Designing a minibinder against an organic hydroperoxide resistance regulator

The target is the organic hydroperoxide resistance transcriptional regulator, a bacterial peroxide sensor.

Target sequence: MEERVHLMDELNETLVEFFDRFTSWESSVVESENMKISDAHAIEILGHYGRMNMKELAGRLGITTGTTTVAVDRLERKGFARRVRAEHDRRSYIIELTEEGTLAYEEHHRHHLNLASEIASILGEEDTQAFISILQKINEHI

The starting design is a helical minibinder of 64 residues: LDLKFLRYGARLRRTIIFYLDFIEDAEGAEQAEIYRRIFRDAVRDVLRDARRHYREVLRRRRRR

The two are predicted to dock like this:
């Protein structure tokens, strides 16, 4: 009982500290890119998964389609994304990055890969593989 | 505590972040009102989904 409570306290404290540090790091990356956090998130999803419809984008962003519509409007206004009519369904749009949006994605993605490389350097190859496996297992349930 | 509730918390947090970014750049009262309505609807949807999941969890526990 006591050992399990201590282990859970340690797990909780470690998770909170990691989250705080990661969030701080991401905020400073976005600030250095002169972007809003919302713009960076949307650009990252579109760059990583490729063009998609509004419903798919909303799902990957973890927000509603209404919120996503405003986010896409903002990206279009800033020149980072564009809507194109779906060839098989004129009622829907495919959202894709522009050339400027792709460059913004590549810069943002580079920062993420640099962090991943630093973490892998700290852990070493074996622990990096284990860390990925552990995170994948957790993510399957949340 | 069900790990799926973390997803609802993340959705709410994300919804707030997007709204704050939108309202900061709003061009006038009309656009700000549109953003507020979208925000209220998004929060309502998250809470509705979380409440539905909570009822499902309770239903499972009552069966054993």
């Amino acid at each position: 009982m006591e050992e399990r409570v201590h282990l859970m306290d340690e797990l909780n404290e470690t998770l909170v500290e990691f989250f705080d540090r990661f969030t701080s790091w991401e905020s400073s990356v976005v600030e250095s890119e002169n972007m809003k956090i919302s713009d960076a998130h949307a650009i990252e999803i579109l760059g990583h998964y490729g063009r998609m419809n509004m419903k798919e984008l909303a799902g990957r962003l973890g927000i509603t389609t209404g919120t996503t519509t405003v986010a896409v409007d903002r990206l279009e206004r800033k020149g980072f994304a564009r809507r194109v009519r779906a060839e098989h369904d004129r009622r829907s749009y495919i959202i894709e990055l522009t050339e400027e949006g792709t460059l913004a994605y590549e810069e943002h993605h580079r920062h993420h890969l640099n962090l991943a490389s630093e973490i892998a350097s700290i852990l070493g190859e074996e622990d990096t593989q284990a860390f990925i496996s552990i995170l994948q297992k957790i993510n399957e349930h949340i | 505590l069900d790990l799926k509730f973390l997803r609802y918390g993340a959705r709410l947090r994300r919804t707030i972040i997007f709204y704050l970014d939108f309202i900061e750049d709003a061009e006038g009262a009309e656009q700000a009102e549109i953003y507020r309505r979208i925000f209220r609807d998004a929060v309502r949807d998250v809470l509705r989904d979380a409440r539905r999941h909570y009822r499902e969890v309770l239903r499972r526990r009552r069966r054993r």

The target's site combines nonpolar residues (I37, L61, I63, V70, A71, I142), polar ones (S38, H41, T64, T67) and basic ones (K36, R74, K78). All structures and outcomes here are computed, with no affinity measurements behind them. Each candidate is made from the running best and compared with it, and mutations always refer to the binder.

Candidate 1. With D21N+F22L+E24A+Y35F in place, predicted binding is far weaker than for the starting design. In that design, D21 hydrogen-bonds to target S38, F22 lies against target T67, V70, A71 and R74, E24 pairs with target K36, and Y35 touches target V70. The mutant has no reliable pose, so blame cannot be apportioned.

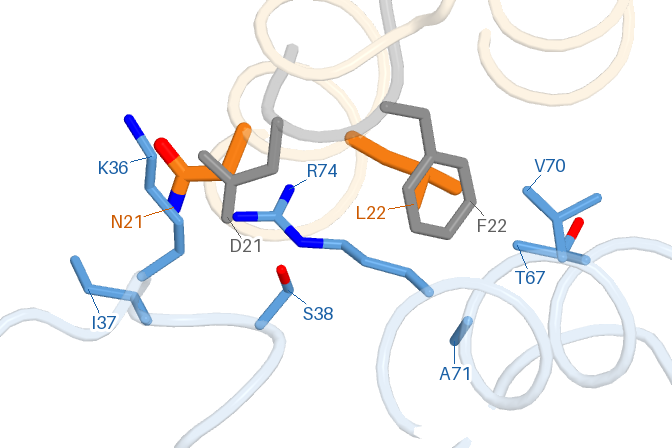
D21N and F22L near target K36, S38, V70 and R74, with old side chains gray, new ones orange and target residues blue. Only one of the repeated predictions is pictured each time, with dashes for its possible hydrogen bonds; the text counts only contacts that most of the models share.

Candidate 2. L3V+R14D pushes predicted binding downward. V3 still touches target I142, although binder R7 stops packing there. D14 loses arginine's hydrogen bond to the backbone of target L61 and only grazes L61 and I63. A carboxylate may suit these nonpolar neighbors poorly, but neither mutation is isolated.

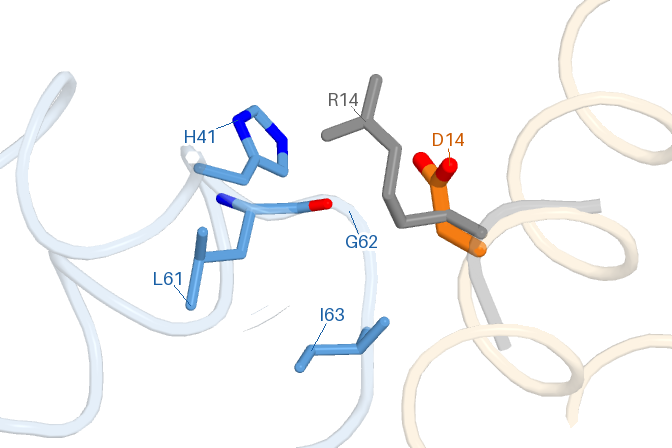
R14D beside target H41, L61, G62 and I63.

Candidate 3. E24A: a far worse binder, by prediction. Alanine cannot form glutamate's salt bridge to target K36, and no dependable pose remains. The charge pair therefore appears important, and its loss could alone account for candidate 1.

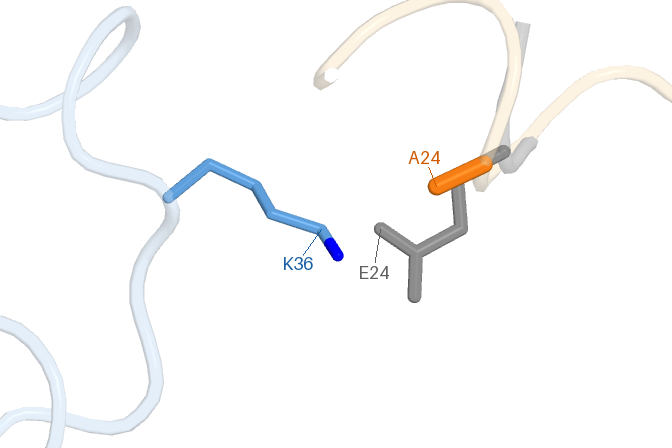
E24A beside target K36.

Candidate 4. Swapping in R14M is predicted to give a stronger binder. Methionine gives up the hydrogen bond to target L61 and packs against target H41, suggesting that a flexible, uncharged chain fits here. Binder D21 loses its backbone hydrogen bond to target R74, while D25 gains a salt bridge to target K36, as it also does in candidate 2. This becomes the running best.

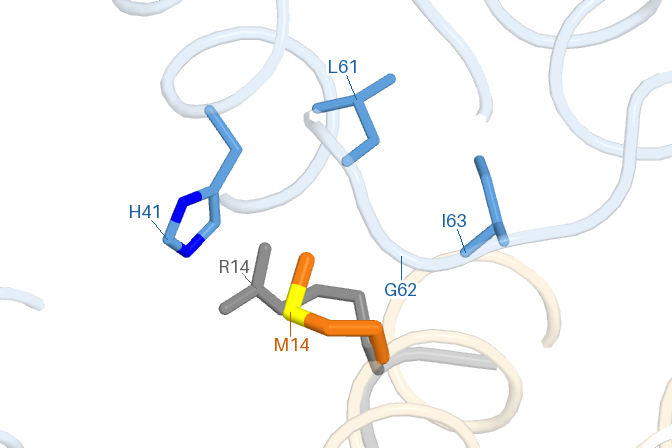
R14M beside target H41, L61, G62 and I63.

Candidate 5. D25E+D45T is expected to strengthen the complex. D25 bridges target K36 and R74, whereas the longer E25 bridges R74 and K78 while resting against K36. On the second helix, T45 packs on target T64, which aspartate only brushed. Binder D21 also regains its bond to target R74. Either mutation could be responsible, and both are carried forward.

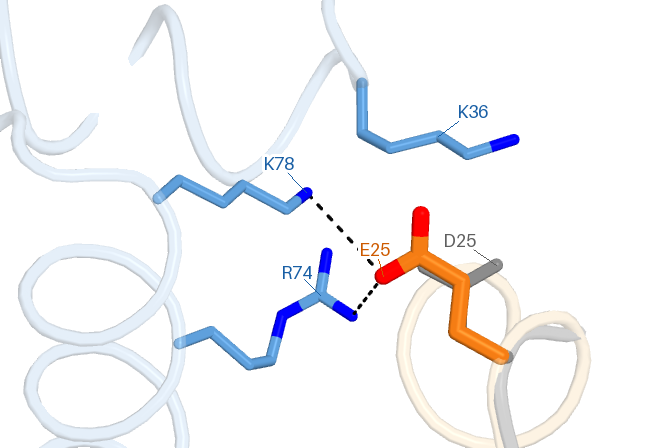
D25E among target K36, R74 and K78.

Candidate 6. With T15A+D21L+F22I+E25D in place, modelled binding is much weaker than for the running best, and the pose is uncertain. T15 scarcely touches the target, but the other positions are well engaged. Leucine cannot make D21's side-chain hydrogen bonds around target S38, isoleucine lacks F22's ring, and aspartate shortens the reach toward target K78. Any of these may contribute.

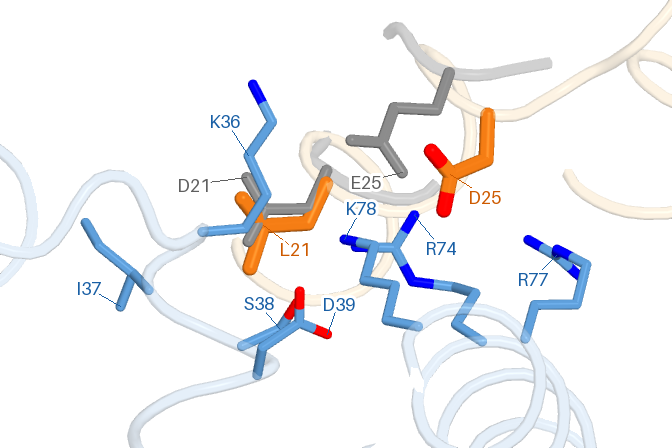
D21L and E25D, laid onto the earlier design's pose, near target K36, S38, R74 and K78.

Candidate 7. Y19F+I23M+R44E+R55E moves predicted binding upward. None of these positions touches the target consistently, before or after, so contacts do not explain the gain. Lowering the positive charge of an arginine-rich binder might help its fold or its approach to a basic site. All four mutations join the running best.

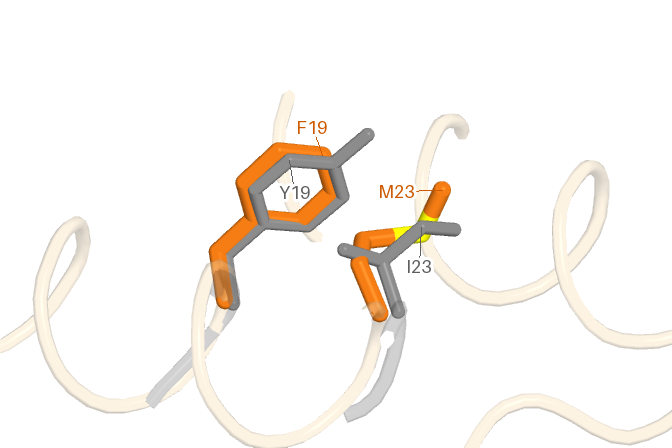
Y19F and I23M, with no target residue close enough to be drawn.

Candidate 8. M14L+T15G+I17E+E25W: a much poorer predicted binder, with no trustworthy pose. The mutations alter M14's contact with target H41, put a charge where I17 meets target I37, and remove the acid that pairs with target R74 and K78. Glycine may also loosen the first helix. These effects cannot be separated.

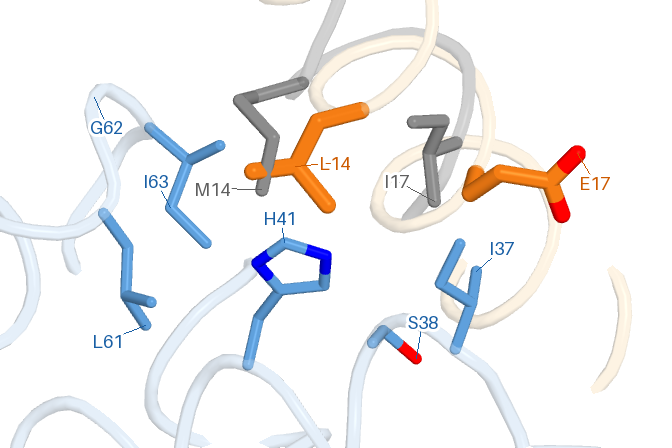
M14L and I17E near target I37, S38, H41 and L61.

Candidate 9. Swapping in F18I+I38V leaves a far weaker binder in the model. F18 ordinarily nestles among target S38, L61, I63, T67 and A71, and binder I38 touches target T67. Both replacements are smaller and may leave this surface underfilled, although the mutant's placement is too uncertain to show it.

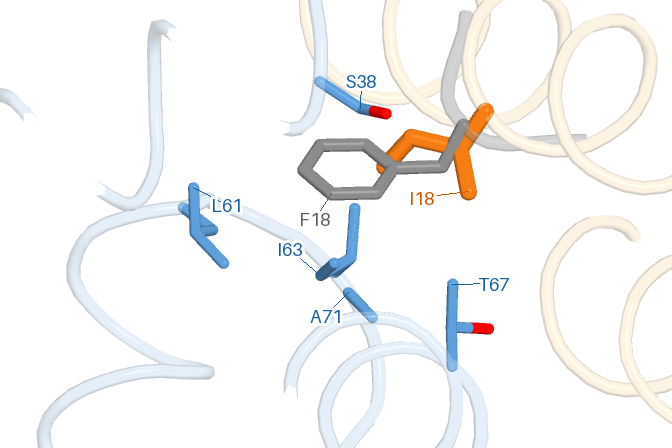
F18I among target S38, L61, I63, T67 and A71.

Candidate 10. A42T is expected to weaken the complex greatly. Alanine barely reaches target T64 and T67, while threonine hydrogen-bonds to both. Binder I17 gains contact with target S38, but binder T45 loses target T64. The new bonds do not explain the decline. Perhaps the branched side chain crowds the second helix or sits poorly within it.

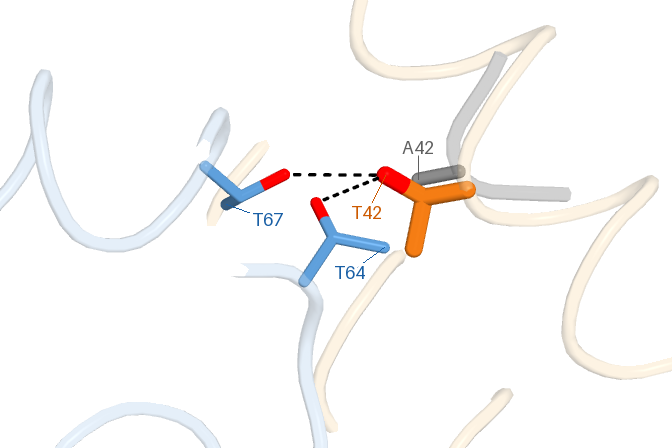
A42T beside target T64 and T67.

Candidate 11. With I17Y+F22V+E24A+Y35E in place, computed binding falls far below that of the running best, and no pose is convincing. The mutations change the residues covering target I37 and V70 and again remove the partner of target K36. Since E24A is damaging alone, little can be concluded about the other three.

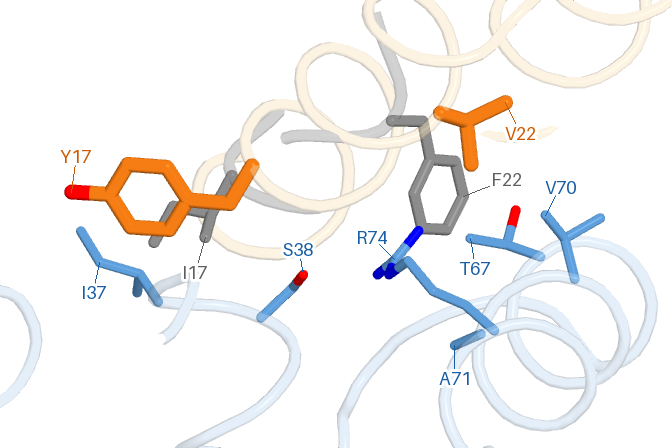
F22V and I17Y near target I37, T67, V70 and R74.

Candidate 12. D21N+E24R drives predicted binding sharply downward. N21 keeps the hydrogen bonds to the side chain of target S38 and to R74, but loses those to the backbone of target I37 and S38. R24 makes no lasting contact, and binder I17 slips off target I37. Losing the K36 salt bridge is a plausible cause, consistent with E24A, though D21N may share the blame.

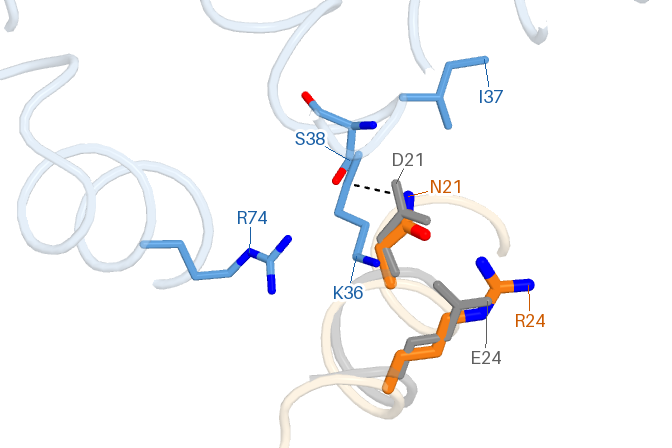
D21N and E24R near target K36, I37, S38 and R74.

Candidate 13. L6V+I17M: a worse binder, as modelled. The shorter V6 no longer reaches target I142, while M17 keeps contact with target I37 and adds S38. The lost nonpolar contact may outweigh the new one, but methionine could also be at fault.

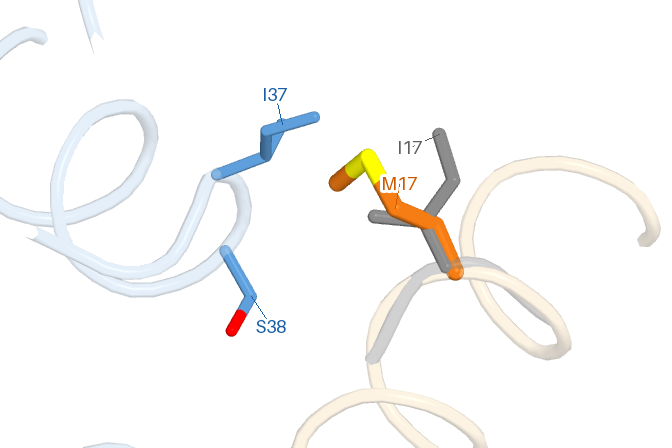
I17M beside target I37 and S38.

Candidate 14. Swapping in L6I+F22Y is predicted to leave a far weaker binder, whose position is unresolved. Isoleucine reshapes the side chain that meets target I142, and tyrosine adds a hydroxyl to the ring lying against target T67, V70, A71 and R74. Both changes are conservative, which suggests that at least one position needs a close fit.

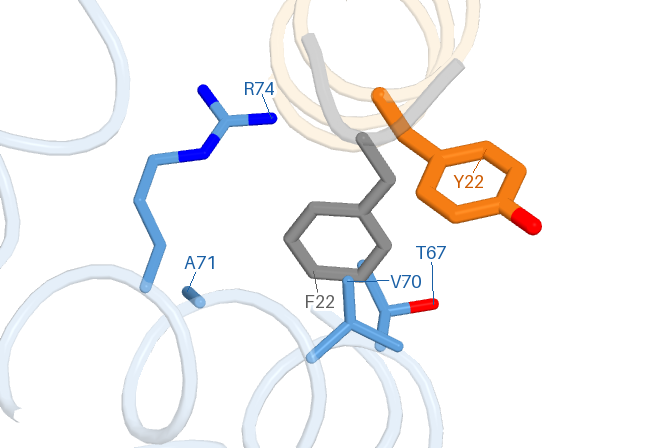
F22Y beside target T67, V70, A71 and R74.

Candidate 15. R11H+R13T+M14Y+D21W is expected to weaken the complex severely. R13 has no regular target contact, but R11 rests on target G62, M14 on target H41, and D21 bonds around target S38. Rings at these three positions may be hard to accommodate, though no credible pose is available to confirm this.

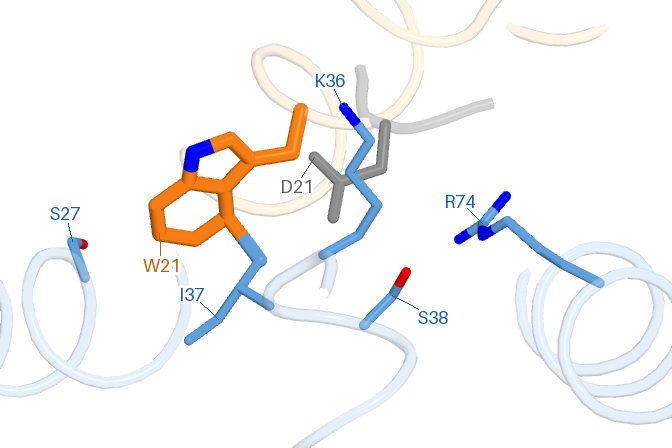
D21W near target S27, K36, I37, S38 and R74.

Candidate 16. With R11V in place, predicted binding is far weaker than for the running best. Valine still touches target G62, but binder I38 and T45 lose target T67 and T64. Binder F18 gains contact with target H41, and binder E25 comes near the like-charged target D39. This suggests that the binder shifts, costing the second helix its hold.

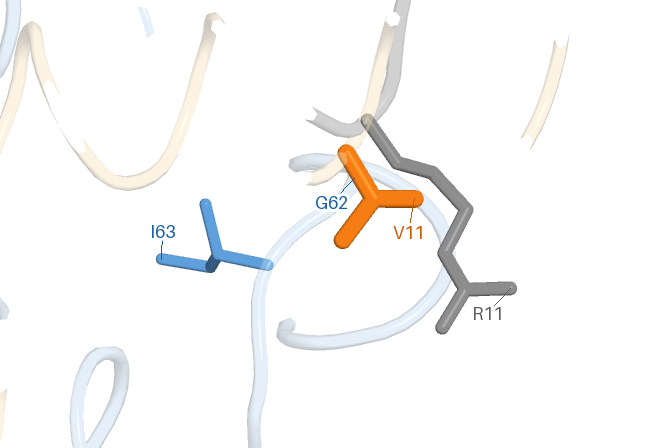
R11V beside target G62 and I63.

The best design overall is candidate 7, which carries R14M+Y19F+I23M+D25E+R44E+D45T+R55E. It is predicted to bind far better than the starting design, and its interface is modelled with confidence.

Final sequence: LDLKFLRYGARLRMTIIFFLDFMEEAEGAEQAEIYRRIFRDAVETVLRDARRHYEEVLRRRRRR

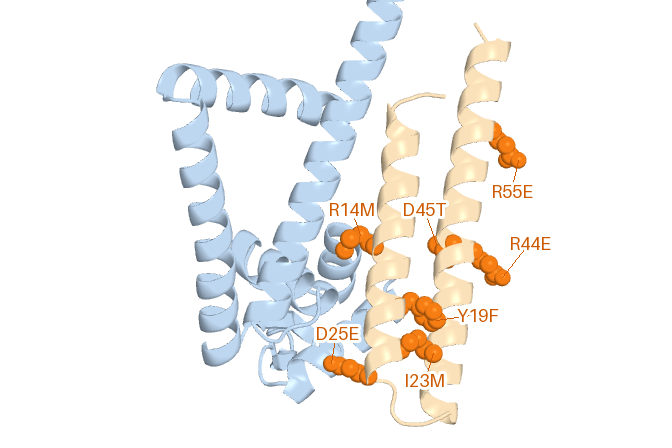
The final complex, with the target pale blue, the binder pale orange and side chains that differ from the start as orange spheres.

The predictions favor a first helix that offers nonpolar packing beside an acidic patch. Binder F18 and F22 cover the target surface around L61, I63, T67, V70 and A71, with M14 against target H41, I17 against target I37, and L6 near the target's C-terminus. Among the acids, D21 hydrogen-bonds around target S38, E24 pairs with target K36, and E25 reaches target R74 and K78. On the second helix, Y35, I38 and T45 meet target V70, T67 and T64.

Single mutations give the firmest guidance: keep glutamate at binder position 24, and prefer methionine to arginine at 14, arginine to valine at 11, and alanine to threonine at 42. Combined mutations suggest, less directly, that replacing either interface phenylalanine or D21, or shortening L6, is best avoided. Added hydrogen bonds do not guarantee better predicted binding, and positions away from the interface can improve it.